A binder for peptidyl-prolyl cis-trans isomerase C faced a site of mixed chemistry, where methionine, leucine and phenylalanine side chains lay beside charged residues and exposed backbone. The problem was to cover the greasy patches without leaving polar groups short of partners.

Target sequence: MTSVNASHILVKTEKEALDILHQIVAKEITFEDAARKYSFCPSKRQGGSLGNFGKGMMVQEFEEACFSDKNKVGDVVGPIKTQFGFHLIKINSRN

Starting sequence of the 64-residue minibinder: SRLAEEIDEEFEEVWDLARKNNRPRMQIIIMSLYLRFLKAVEAGDEEGMREIREVVRALMELLQ

Predicted starting complex, target first:
Amino acid sequence: MTSVNASHILVKTEKEALDILHQIVAKEITFEDAARKYSFCPSKRQGGSLGNFGKGMMVQEFEEACFSDKNKVGDVVGPIKTQFGFHLIKINSRN
Amino acid sequence: SRLAEEIDEEFEEVWDLARKNNRPRMQIIIMSLYLRFLKAVEAGDEEGMREIREVVRALMELLQ
Repeated sequence: MTSVNASHILVKTEKEALDILHQIVAKEITFEDAARKYSFCPSKRQGGSLGNFGKGMMVQEFEEACFSDKNKVGDVVGPIKTQFGFHLIKINSRN
Repeated sequence: SRLAEEIDEEFEEVWDLARKNNRPRMQIIIMSLYLRFLKAVEAGDEEGMREIREVVRALMELLQ
């Protein structure tokens, strides 16, 4: 496995991330609409899209979530804490 | 503010360039810069906003 395509939602607190995750799981909002509404990353306007990246290219916690065999394409993973705040991550595809 | 709105639009542009060109290390730099920008907006620090804007514009030229 050499690369992934992922999207994310970045927020300031774990509580915010969990509240958003619960809405997505309950299908009250799509991941992409939640990114547009809540994310503090410029990617929010593209539904949180990060595009493609390989190992060693992103912050470690994010990379571990994206490249772990335990997380499958289509999964929403998180909250994941990084130096930027708390992330929800959707794995769109793997190479 | 109008300045903040203009800079926010420029962040969208530079992010999109980095994403389209598969530059994830650049995306990390842009995200870090964006969080600094949001703090400058919250503080009303227009000088800080303009300094950040100049970095964004330099990154756009690098990515084109």

Two binder helices met this surface. Each variant carried mutations in the binder and was compared with the reference, the best design up to that point. All structures and changes in binding were computed, and none was measured in a laboratory.

## Variant 1: W15V and R19Q

In the first helix, W15 lay against target C41, P42, S43 and L50, and R19 against target S49 and L50. With both replaced, the design ranked worse and had no reliable placement. Valine probably could not cover the indole's footprint, although the two mutations were not separated.

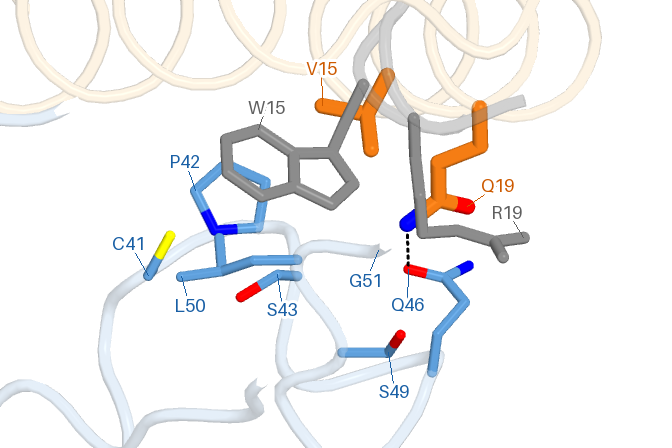
W15V and R19Q near target P42, S49 and L50, with old side chains gray, new ones orange and target residues blue. Dashes in these pictures mark polar contacts in a single prediction; the text goes by what most predictions agree on, which may be fewer bonds.

## Variant 2: P24A and L35Q

In the second helix, P24 touched target F53, M57 and M58, while L35 rested on target F84. The modelled interface improved greatly, and this variant became the reference. A24 kept both methionines, Q35 only grazed target L10, F40 and F84, and binder M31 lost target L10. These sparser contacts did not explain the gain, and neither mutation could be credited alone.

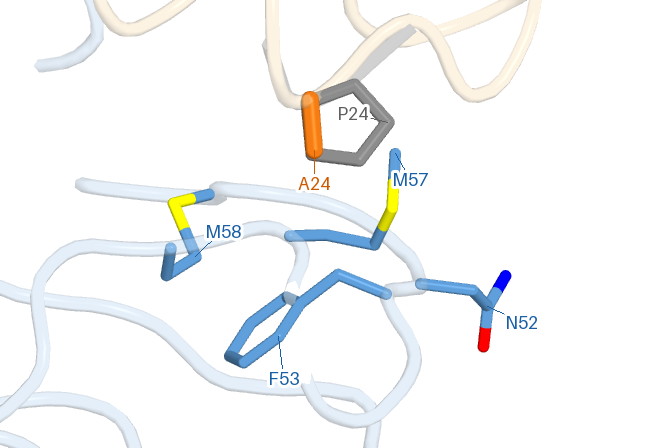
P24A beside target F53, M57 and M58.

## Variant 3: I28V

I28, in the second helix, leaned on target M58. Shortening it left the ranking essentially unchanged, so isoleucine stayed. Valine touched target M58 and F84, suggesting that a smaller branched hydrocarbon served equally well.

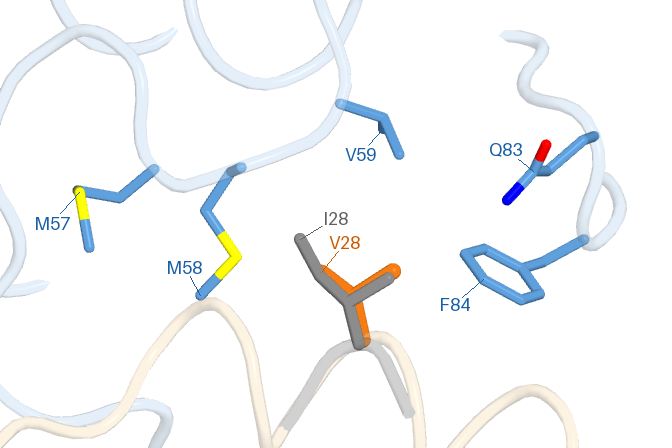
I28V near target M58 and F84.

## Variant 4: D8W and I28E

In the reference, D8 of the first helix only brushed target K44, and I28 contacted target M58. Predicted binding was much weaker with this pair, and the binder's position became uncertain. A carboxylate would be costly to bury beside methionine, but the bulky tryptophan may also have contributed.

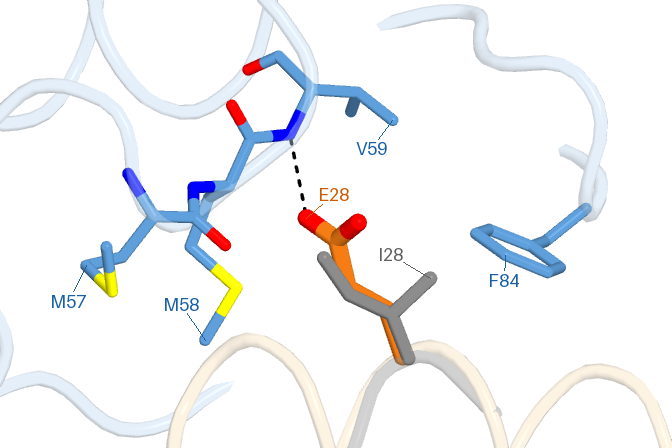
I28E near target M58, V59 and F84.

## Variant 5: R25L

R25, early in the second helix, hydrogen-bonded to the backbone of target G56 and lay along target M57. The leucine variant scored below the reference. It scarcely reached M57, and probably lacked both the length and the polar tip that arginine used along this loop.

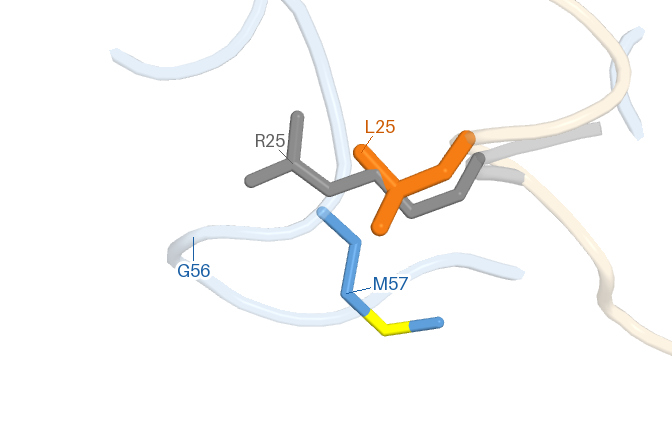
R25L beside target G56 and M57.

## Variant 6: Y34M

The ring of Y34, in the second helix, covered target F40, C41 and P42. On its replacement, the modelled interface deteriorated. Methionine retained only P42, suggesting that a flexible chain was a poor substitute for a broad aromatic face.

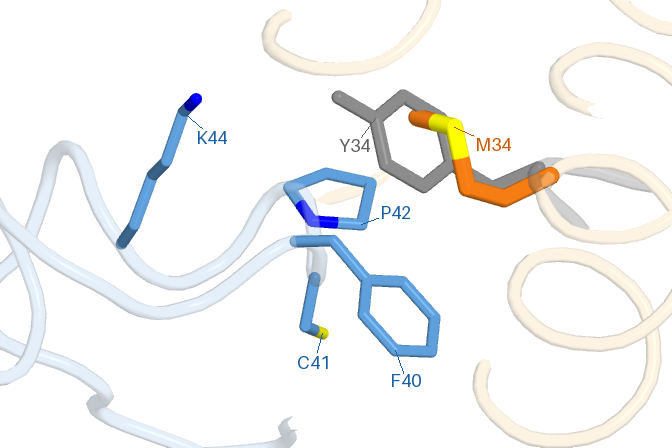
Y34M near target F40, C41 and P42.

## Variant 7: F11V and R19M

F11, in the first helix, sat against target P42, and R19 against target S49 and L50. The double mutant was predicted to bind far more weakly. V11 still touched P42 and M19 added target Q46, but binder W15 lost a hydrogen bond to the backbone of target S49. Either mutation might have unsettled the neighbouring tryptophan.

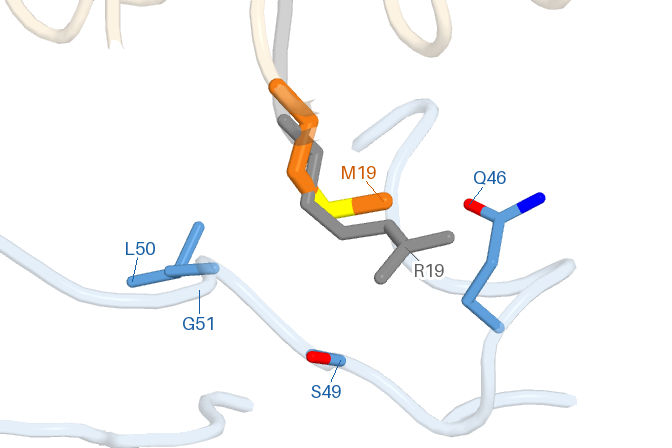
R19M beside target Q46, S49 and L50.

## Variant 8: S32L

S32, in the second helix, made only glancing contact with target F84. Leucine scored level with the reference and was not kept. It did settle against F84, so added hydrophobic contact here apparently offered little.

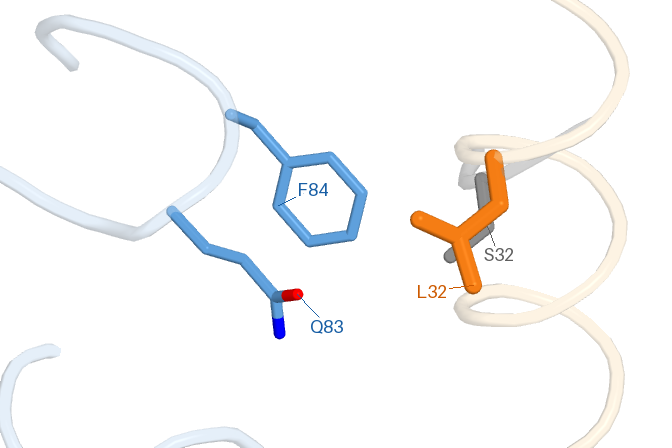
S32L near target Q83 and F84.

## Variant 9: R25F and S32Y

R25 engaged target G56 and M57, whereas S32 just skimmed target F84. With aromatic rings at both positions, the design ranked worse. Y32 hydrogen-bonded to target Q83 and lay against Q83 and F84, but F25 hardly touched M57. Given the R25L result, losing arginine was the likelier cause.

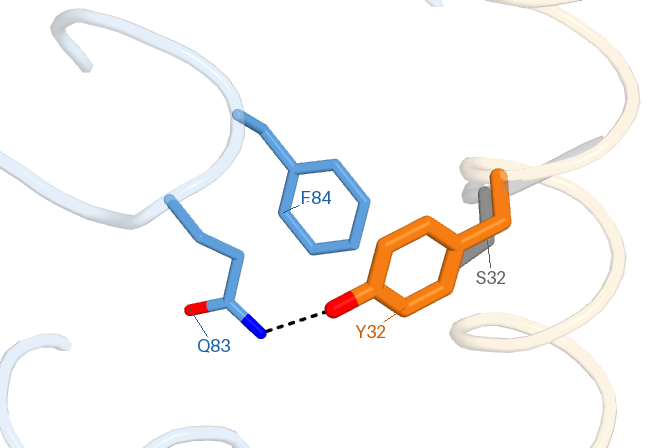
S32Y near target Q83 and F84.

## Variant 10: W15Y and Y34H

W15 spanned target C41, P42, S43 and L50 and bonded to the target's S49 backbone, while Y34 covered target F40 through P42. Predicted binding was weaker after the exchange. Y15 lost S49 and L50, and H34 packed only against P42, though it hydrogen-bonded to the F40 backbone. Binder E12 gained target P42, and binder R25 slipped off target M57. The smaller rings probably covered too little surface.

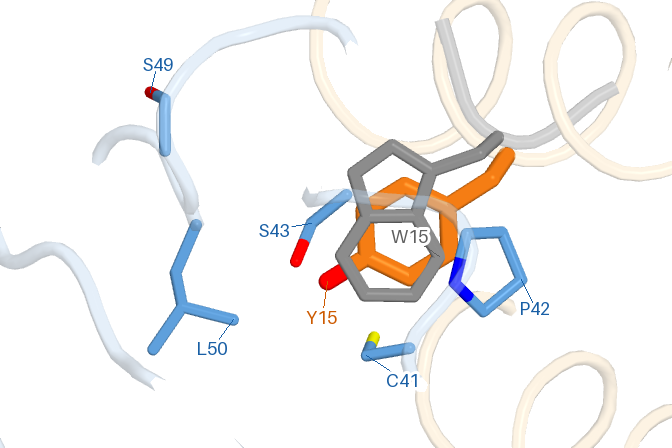
W15Y near target P42, S49 and L50.

## Variant 11: E12P

E12, in the first helix, lay against target R45 and formed a salt bridge with it. The proline variant scored far below the reference, with no dependable binding geometry. Proline lacks the amide hydrogen that a helix needs, so it may have distorted this segment.

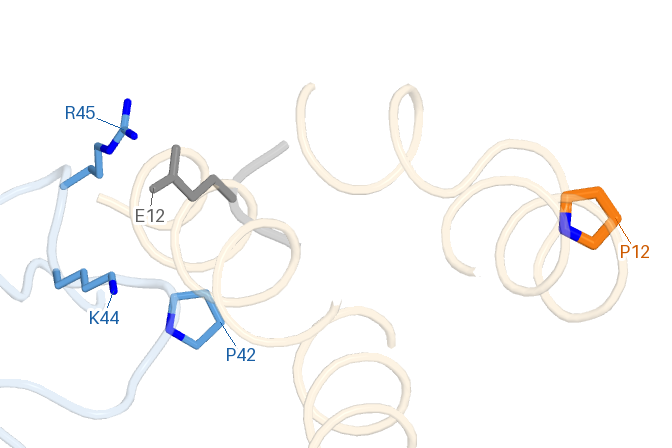
E12P near target P42, K44 and R45, with the variant laid onto the earlier design's pose.

## Variant 12: W15L and Q27V

Besides its packing, W15 hydrogen-bonded to the backbone of target S49, and Q27 of the second helix did the same at target L50. The modelled interface deteriorated sharply, leaving no trustworthy pose. Neither new side chain could form a hydrogen bond, so the pair plausibly removed two adjacent anchors at once.

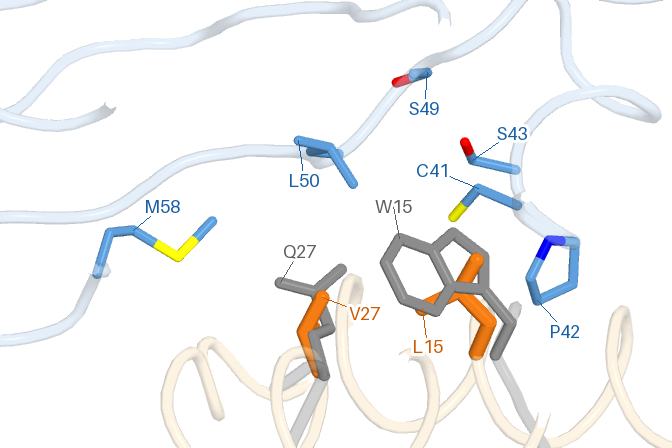
W15L and Q27V near target P42, S49, L50 and M58.

## Variant 13: E12I

E12 met target R45 through both packing and charge. The isoleucine variant was predicted to bind more tightly and became the reference. I12 still lay against R45, while binder E9 took up a salt bridge to it, and binder R25 now bonded to the backbone of target M57. Isoleucine probably suited the arginine's hydrocarbon stem while, unlike proline, preserving the helical backbone.

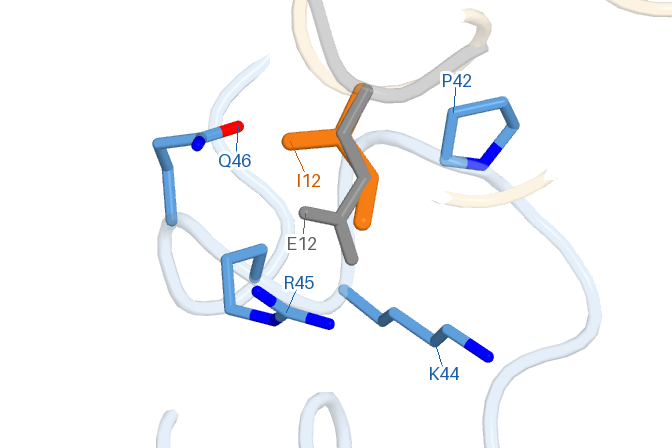
E12I near target P42, R45 and Q46.

## Variant 14: R19E and I28M

R19 now ran along target S49, L50 and G51, and I28 still contacted target M58. This pair ranked worse. E19 kept those neighbours and hydrogen-bonded to S49, M28 added target F84, and binder M31 reached target H8. Binder R25, however, lost its hold on target M57, which may have outweighed the additions.

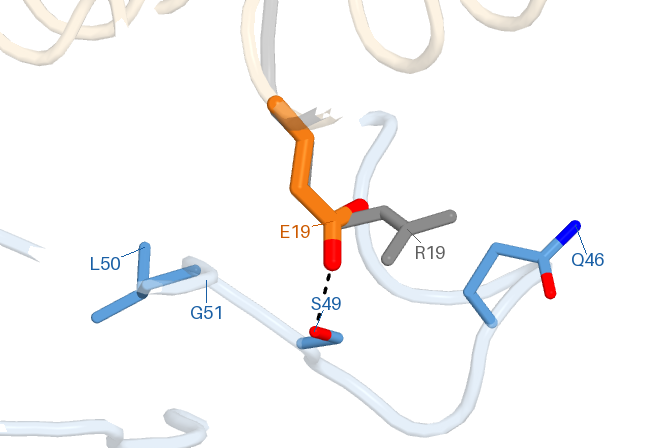
R19E beside target S49, L50 and G51.

## Variant 15: R25G

R25 both rested on target M57 and bonded to its backbone. Without the side chain, predicted binding was weaker. Glycine made almost no contact, although binder I28 gained target V59. As with leucine, the lost reach to the loop was a likely cause, and glycine may also have loosened the helix.

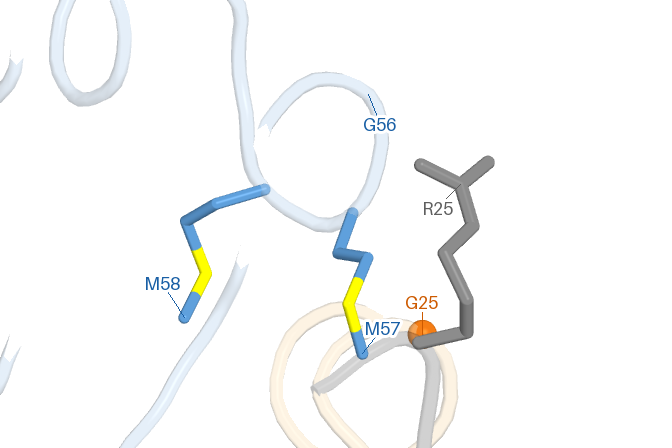
R25G beside target G56, M57 and M58.

## Variant 16: R19W and A24D

R19 bordered target S49 through G51, and A24 nestled against target M57 and M58. The variant ranked far worse and could not be placed with confidence. A charge beside two methionines, a bulky ring at position 19, or both could have been responsible.

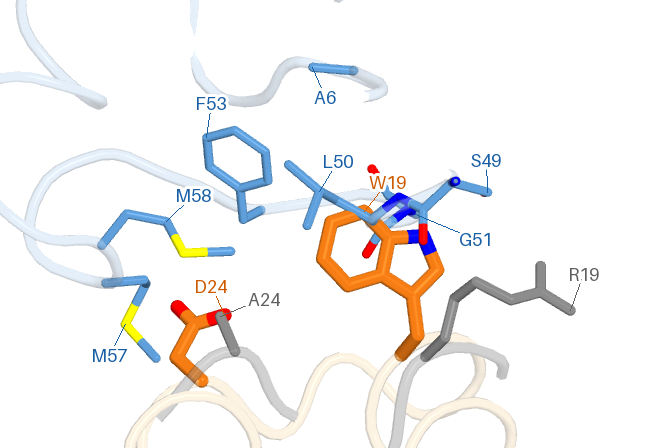
R19W and A24D near target L50, F53, M57 and M58, with the variant laid onto the earlier design's pose.

## Variant 17: I7V

I7, in the first helix, had no consistent contact with the target. The ranking held steady, and the mutation was not retained. Valine likewise stayed clear of the target. Binder R25 lost its hydrogen bond to target M57, suggesting that this particular bond was dispensable.

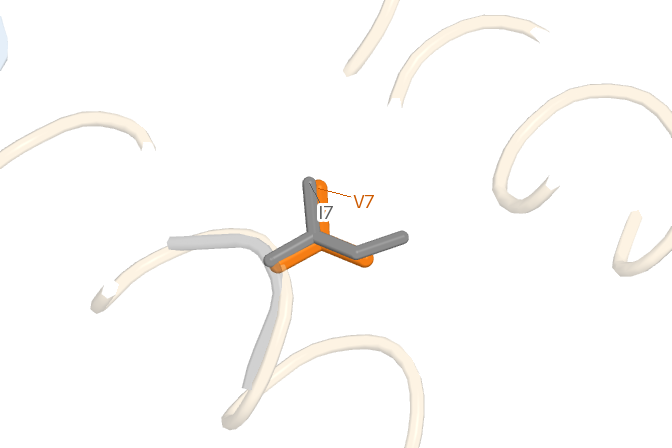
I7V, with no target residue close enough to be drawn.

## Variant 18: S32E

S32 lay at the fringe of target F84. Glutamate left predicted binding about the same, so serine remained. E32 hydrogen-bonded to target Q83 and touched F84, and binder M31 gained target H8. Meanwhile, binder R25 and Q35 lost hydrogen bonds to the backbones of target M57 and F84, respectively, so gains and losses may have cancelled.

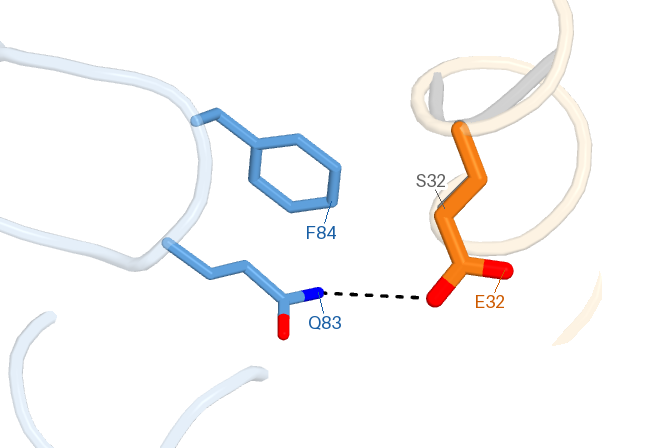
S32E near target Q83 and F84.

## What the predictions favor

The best design was variant 13, carrying E12I, P24A and L35Q. It ranked far better than the start, and its interface was predicted with confidence.

Final sequence: SRLAEEIDEEFIEVWDLARKNNRARMQIIIMSLYQRFLKAVEAGDEEGMREIREVVRALMELLQ

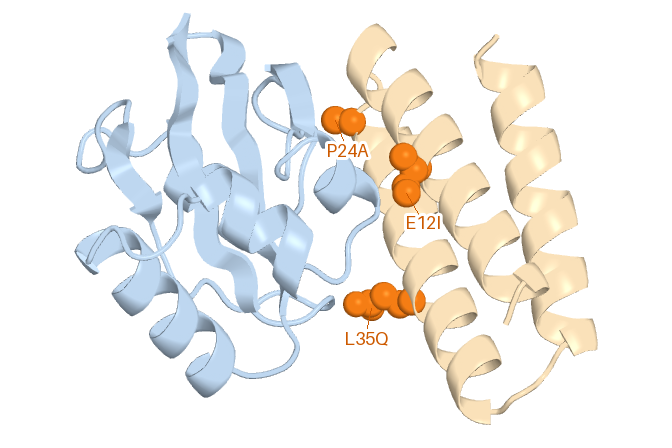
The final complex, with the target pale blue, the binder pale orange and side chains that differ from the start as orange spheres.

The predictions favored broad aromatic cover around target F40 through P42, supplied by binder F11, W15 and Y34 and flanked by M31 and L38. The evidence was most direct for Y34, since F11 and W15 were changed only alongside other residues. Target R45 was best served by hydrophobic I12, with E9 providing the countercharge.

Along the target's S49 to G51 stretch, the favored arrangement had W15 and Q27 bonding to backbone and R19 lying alongside. Every variant that replaced one of these ranked worse, always with a second mutation present. Near target M57 and M58, the predictions favored long, polar R25, small A24 and a branched hydrocarbon at position 28. Q35, which arrived together with A24, ended up packing against target F84 and bonding to its backbone.

Positions 7 and 32 offered little to gain. The changes to avoid were proline at position 12, loss of arginine at 25, smaller replacements for the aromatic rings and, on the evidence of paired mutations only, acidic residues facing the target's methionines.